# Antibody Fv designs against a Streptomycetaceae excisionase

Target excisionase: MPKKPTQHEYLTLNEVLAETRISRSAFYRMRAKGLAPELVPLPSGHLRCTRAALDAWWAARGTTAA

Starting Fv, numbered sequentially along each chain: VH: QVQLVQSGAEVRKPGASVKVSCKASGDSFKDHYYSWVRQAPGQGLEWMGGIVAIFSEANYAQAFQGRVTITANESTSTAYMELSSLRSEDTAIYYCAREEEYSTYDAYWGAGTLVTVSS VL: DIQMTQSPSTLSASIGDRVTITCRASEGIKSFLAWYQQKPGKAPKLLIYKVSTLQSGAPSRFSGSGSGTDFTLTISSLQPDDFATYYCQQTSDEPYTFGGGTKLEIK

Every structure and binding effect described here is computed rather than measured.

## CDR-H3 and the light-chain loops

Design 1 makes the swaps H:E101Y + L:F32N (H: and L: mark the antibody's heavy and light chains; unprefixed residues are the target's). The starting Fv, our initial baseline, has no reliable placement, so neither old residue has a known partner. The design comes out behind in the prediction and is just as hard to place, leaving no contacts to explain why.

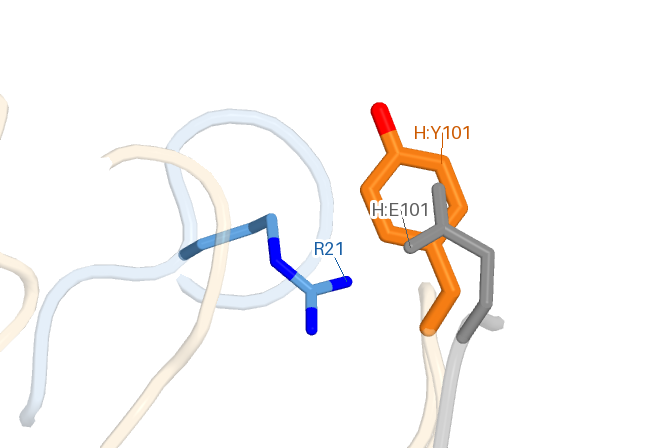
Overlay of H:E101Y near R21, with the old side chain gray, the new one orange and the target blue. Each close-up shows one of several predicted models, with close polar atoms joined by dashes; the text counts only contacts that most of the models share.

Design 2 changes the same unplaced residues with H:E101N + L:F32M. It also scores below the baseline. The binding mode stays uncertain, and the two swaps' effects cannot be separated.

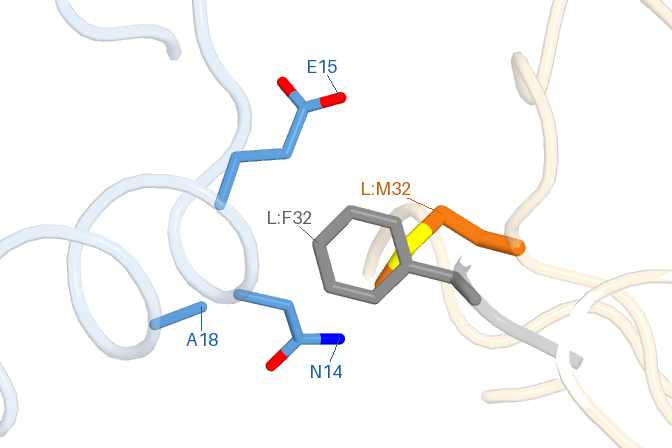
L:F32M beside N14, E15 and A18.

Design 3 turns to CDR-L3 with L:S92I + L:E94Y, again replacing residues without known partners. It comes out far ahead in the prediction and becomes the baseline. The Fv now has a defined position: L:I92 rests against E15 and makes a backbone hydrogen bond to T12, while L:Y94 lies against H46 and hydrogen-bonds to its backbone. The larger, less polar side chains probably give the loop a surface to settle on, though the credit belongs to the pair.

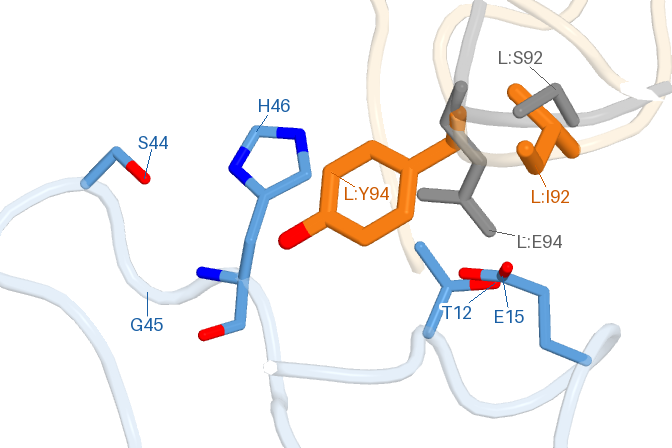
L:S92I + L:E94Y with T12, E15 and H46.

## CDR-H2 and CDR-H3

Design 4 is H:V52Q + H:E101Y. The CDR-H2 valine touches R24 and Y28, and the CDR-H3 glutamate hydrogen-bonds to S23. The design underperforms badly in silico and loses its defined placement. A polar amide may fit poorly against the Y28 ring, or the glutamate may be missed.

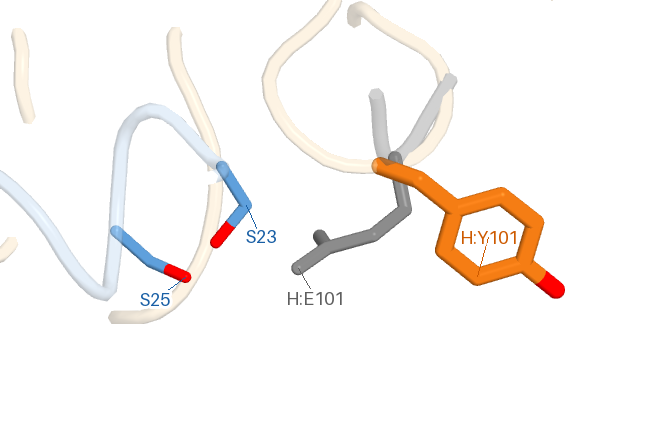
Overlay of H:E101Y near S23 and S25.

Design 5, H:F55L + H:Y102S, removes two rings, the first touching Y28 and A32, the second I22 and S23. It scores about level with the baseline and is not kept. H:L55 holds both partners and adds R31, whereas H:S102 makes no lasting contact. Nearby, H:Y33 trades R24 for Y28, H:D31 reaches R29 and H:I54 reaches A32. Either the gains offset the losses or neither ring is essential.

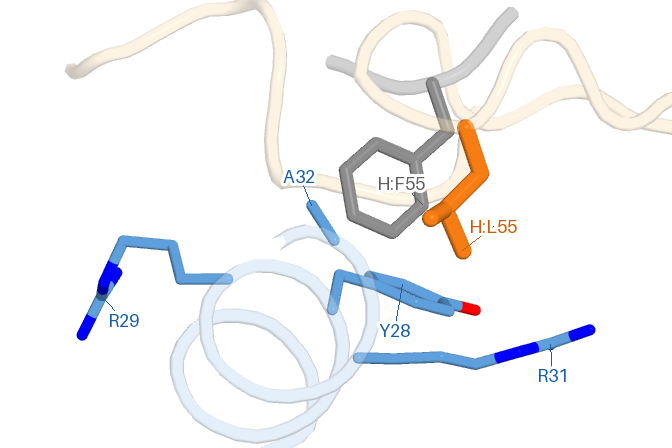
H:F55L among Y28, R29, R31 and A32.

## CDR-L3

Design 6 is L:Y94T + L:P95T. The tyrosine lies against H46 and hydrogen-bonds to it, while the proline has no consistent partner. This design comes out behind in the prediction. Both threonines only graze H46, and a new hydrogen bond from L:D93 to that histidine apparently fails to compensate. Losing the ring is a plausible cause, as is loosening the loop by removing its proline.

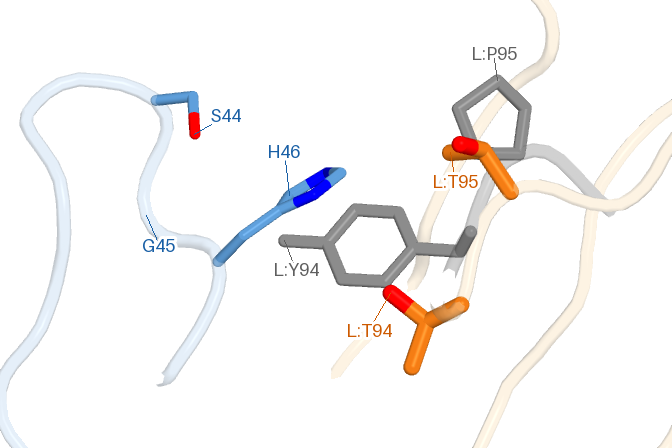
L:Y94T + L:P95T beside S44, G45 and H46.

## Side chains on both chains

Design 7, H:E57Y + L:K30Y, replaces a glutamate salt-bridged to R31 and a CDR-L1 lysine salt-bridged to E15. It scores far below the baseline. The Fv can no longer be placed reliably, perhaps because both charge pairs vanish together or because the rings are too bulky.

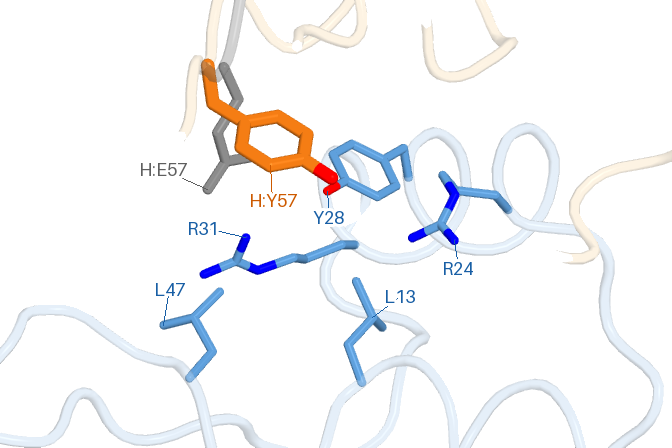
Overlay of H:E57Y near R24, Y28 and R31.

Design 8 combines H:Y33E + H:V52I. Both old residues touch R24, and the valine also meets Y28. In silico it underperforms by a wide margin, and no dependable binding mode remains. Glutamate might seem a natural partner for arginine, but R24 may need the broad face of the CDR-H1 tyrosine. Isoleucine could also crowd the site.

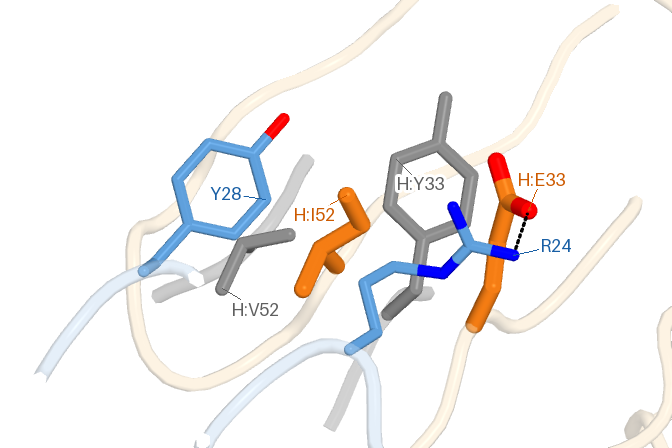
H:Y33E + H:V52I with R24 and Y28.

Design 9 is H:Y102S + L:Y96L. The heavy-chain tyrosine covers I22 and S23, and the light-chain one hydrogen-bonds to N14. The result scores below the baseline. H:S102 has no steady partner, L:L96 just brushes N14, and L:Y94 loses a backbone hydrogen bond to H46. Since H:Y102S was tolerated in design 5, suspicion falls on the leucine, whose side chain cannot hydrogen-bond, although neither swap is tested alone.

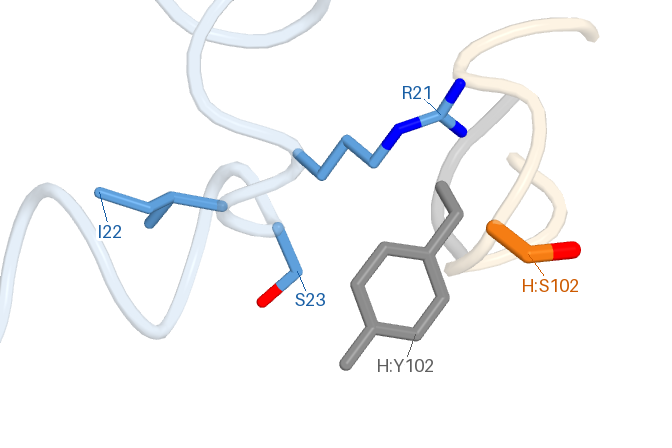
H:Y102S near R21, I22 and S23.

## The heavy-chain loops

Design 10, H:F55Y, adds a hydroxyl to the ring touching Y28 and A32. The prediction is essentially unchanged, and the baseline stays. Tyrosine keeps Y28 but loses A32 and gains no hydrogen bond. Together with design 5, this suggests that the position accepts various sizeable, largely nonpolar side chains.

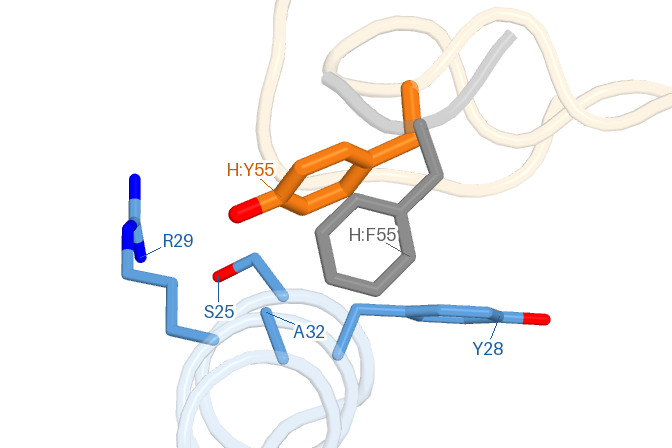
H:F55Y near Y28, R29 and A32.

Design 11 makes the single swap H:V52M, where valine touches R24 and Y28. It outperforms the baseline in silico and replaces it. Methionine keeps both partners and also reaches S25. Its long, flexible, nonpolar chain probably fills space along this helix that valine leaves empty. The earlier glutamine and isoleucine came with other swaps, so they offer no clean comparison.

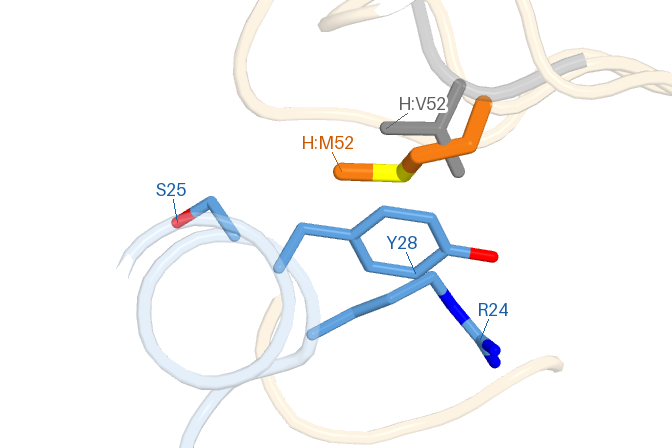
H:V52M against R24, S25 and Y28.

Design 12 is H:E101T alone, at a glutamate with no persistent target contact in the current baseline. It comes out far behind in the prediction, and the placement becomes uncertain. Direct contacts do not explain this. The glutamate may support the shape of CDR-H3 or help offset the target's positive charge, which would also fit designs 1, 2 and 4.

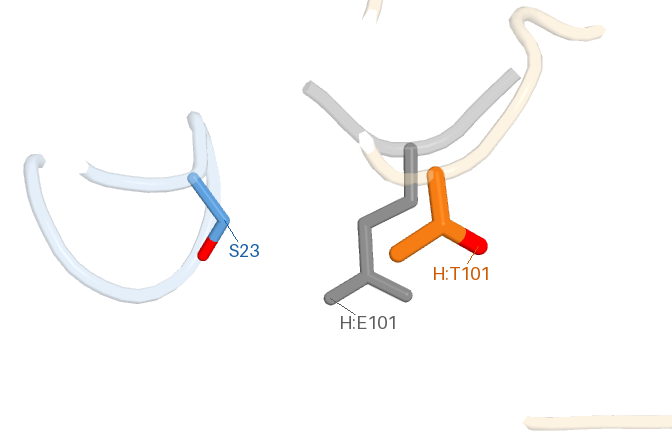
Overlay of H:E101T near S23.

Design 13 pairs H:I54L + H:E57I in CDR-H2. The old isoleucine touches Y28 and R29, while the glutamate touches Y28 and forms a salt bridge with R31. The design scores above the baseline, and both swaps carry forward. H:L54 now lies against S25 and R29, and H:I57 keeps Y28 without the salt bridge. H:F55 gains R29, and H:T104 gains N14. A better nonpolar fit along the helix seems to outweigh the lost charge pair, so losing that pair alone is unlikely to explain design 7.

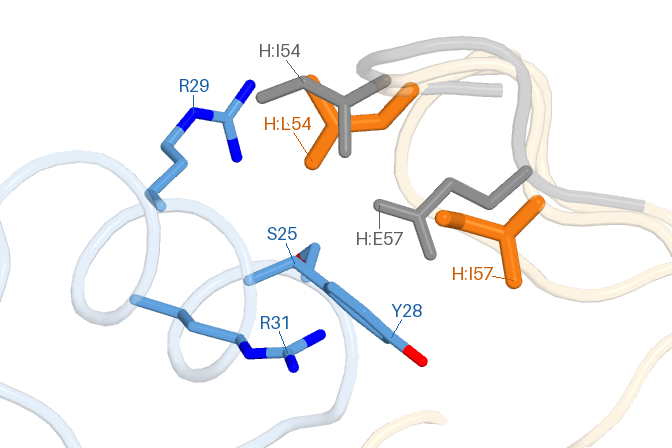
H:I54L + H:E57I with S25, Y28, R29 and R31.

## CDR-L3 with CDR-H1 and CDR-H3

Design 14 is H:Y33K + L:Y94S. The first tyrosine rests on R24, and the second on H46, with a backbone hydrogen bond. It underperforms heavily in silico and has no trustworthy placement. Lysine would bring a positive charge beside R24, and serine is too small to cover H46, so either could be responsible.

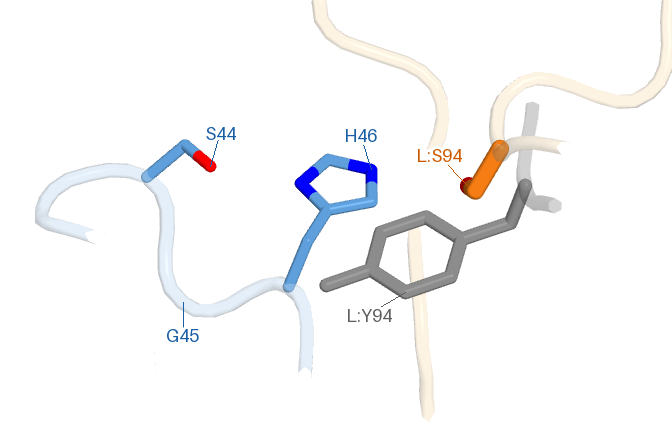
Overlay of L:Y94S near S44, G45 and H46.

Design 15, H:D31N + L:Y94S, replaces the same tyrosine on H46 along with an aspartate that touches S25 and salt-bridges to R29. It scores far below the baseline. The Fv shifts, neither new residue holds a contact, and H:F55 slips off R29 and A32. Removing a charge pair and a ring probably loosens the hold of both chains at once.

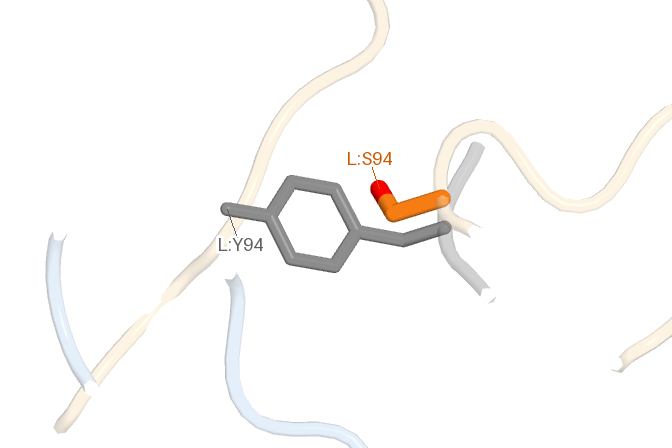
Overlay of L:Y94S, with no target residue close enough to be drawn.

Design 16 is H:E101T + L:T91L. The glutamate now skims S23, and the threonine makes a backbone hydrogen bond to N14. This design comes out far behind in the prediction, with no settled binding mode. H:E101T did the same by itself, so little can be inferred about the leucine.

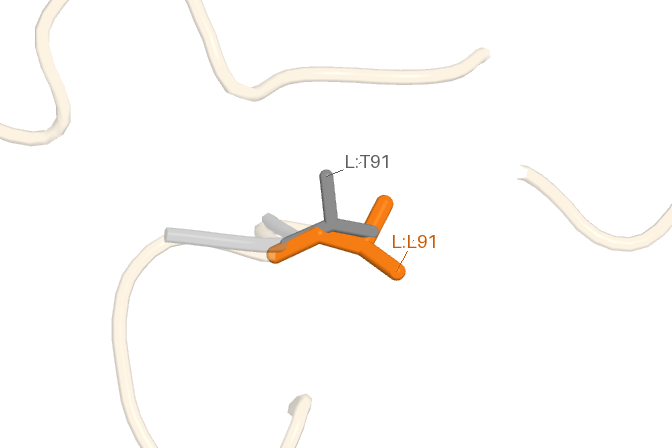
Overlay of L:T91L, with no target residue close enough to be drawn.

## The whole interface

The best design is design 13, which carries H:V52M + H:I54L + H:E57I + L:S92I + L:E94Y. It far outperforms the starting Fv in silico and has a well-defined predicted interface.

Final sequence: VH: QVQLVQSGAEVRKPGASVKVSCKASGDSFKDHYYSWVRQAPGQGLEWMGGIMALFSIANYAQAFQGRVTITANESTSTAYMELSSLRSEDTAIYYCAREEEYSTYDAYWGAGTLVTVSS VL: DIQMTQSPSTLSASIGDRVTITCRASEGIKSFLAWYQQKPGKAPKLLIYKVSTLQSGAPSRFSGSGSGTDFTLTISSLQPDDFATYYCQQTIDYPYTFGGGTKLEIK

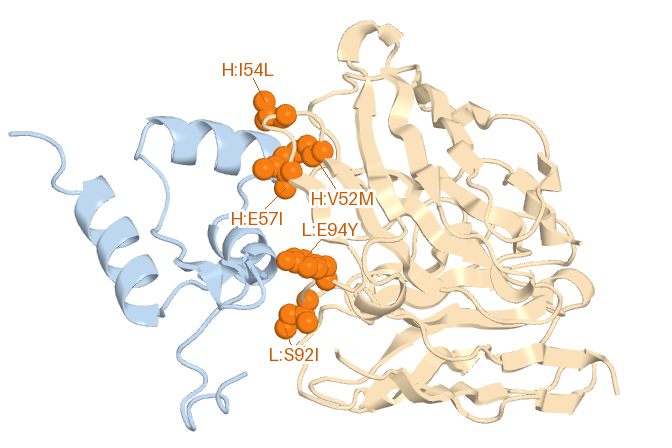
The final complex, with the target pale blue, the binder pale orange and the side chains that differ from the start as orange spheres.

The predictions favor a binder that holds two patches. Along the helix carrying R24, S25, Y28, R29 and A32, they favor nonpolar side chains: methionine at H:52, leucine and isoleucine together at H:54 and H:57, and a sizeable residue at H:55. H:Y33 covers R24, while the acidic H:E99 and H:D31 pair with R24 and R29.

On the patch formed by T12, N14, E15 and H46, they favor isoleucine at L:92 together with tyrosine at L:94. Hydrogen bonds from L:T91 and L:Y96 hold N14, L:F32 lies across N14, E15 and A18, and L:K30 and L:D93 pair with E15 and R48.

The clearest thing to avoid is threonine in place of H:E101, despite how little that glutamate touches. On the evidence of paired swaps only, the predictions also disfavor replacing it with tyrosine or asparagine, putting small polar residues at L:94 or charged ones at H:33, and removing the charge of H:D31 or L:K30.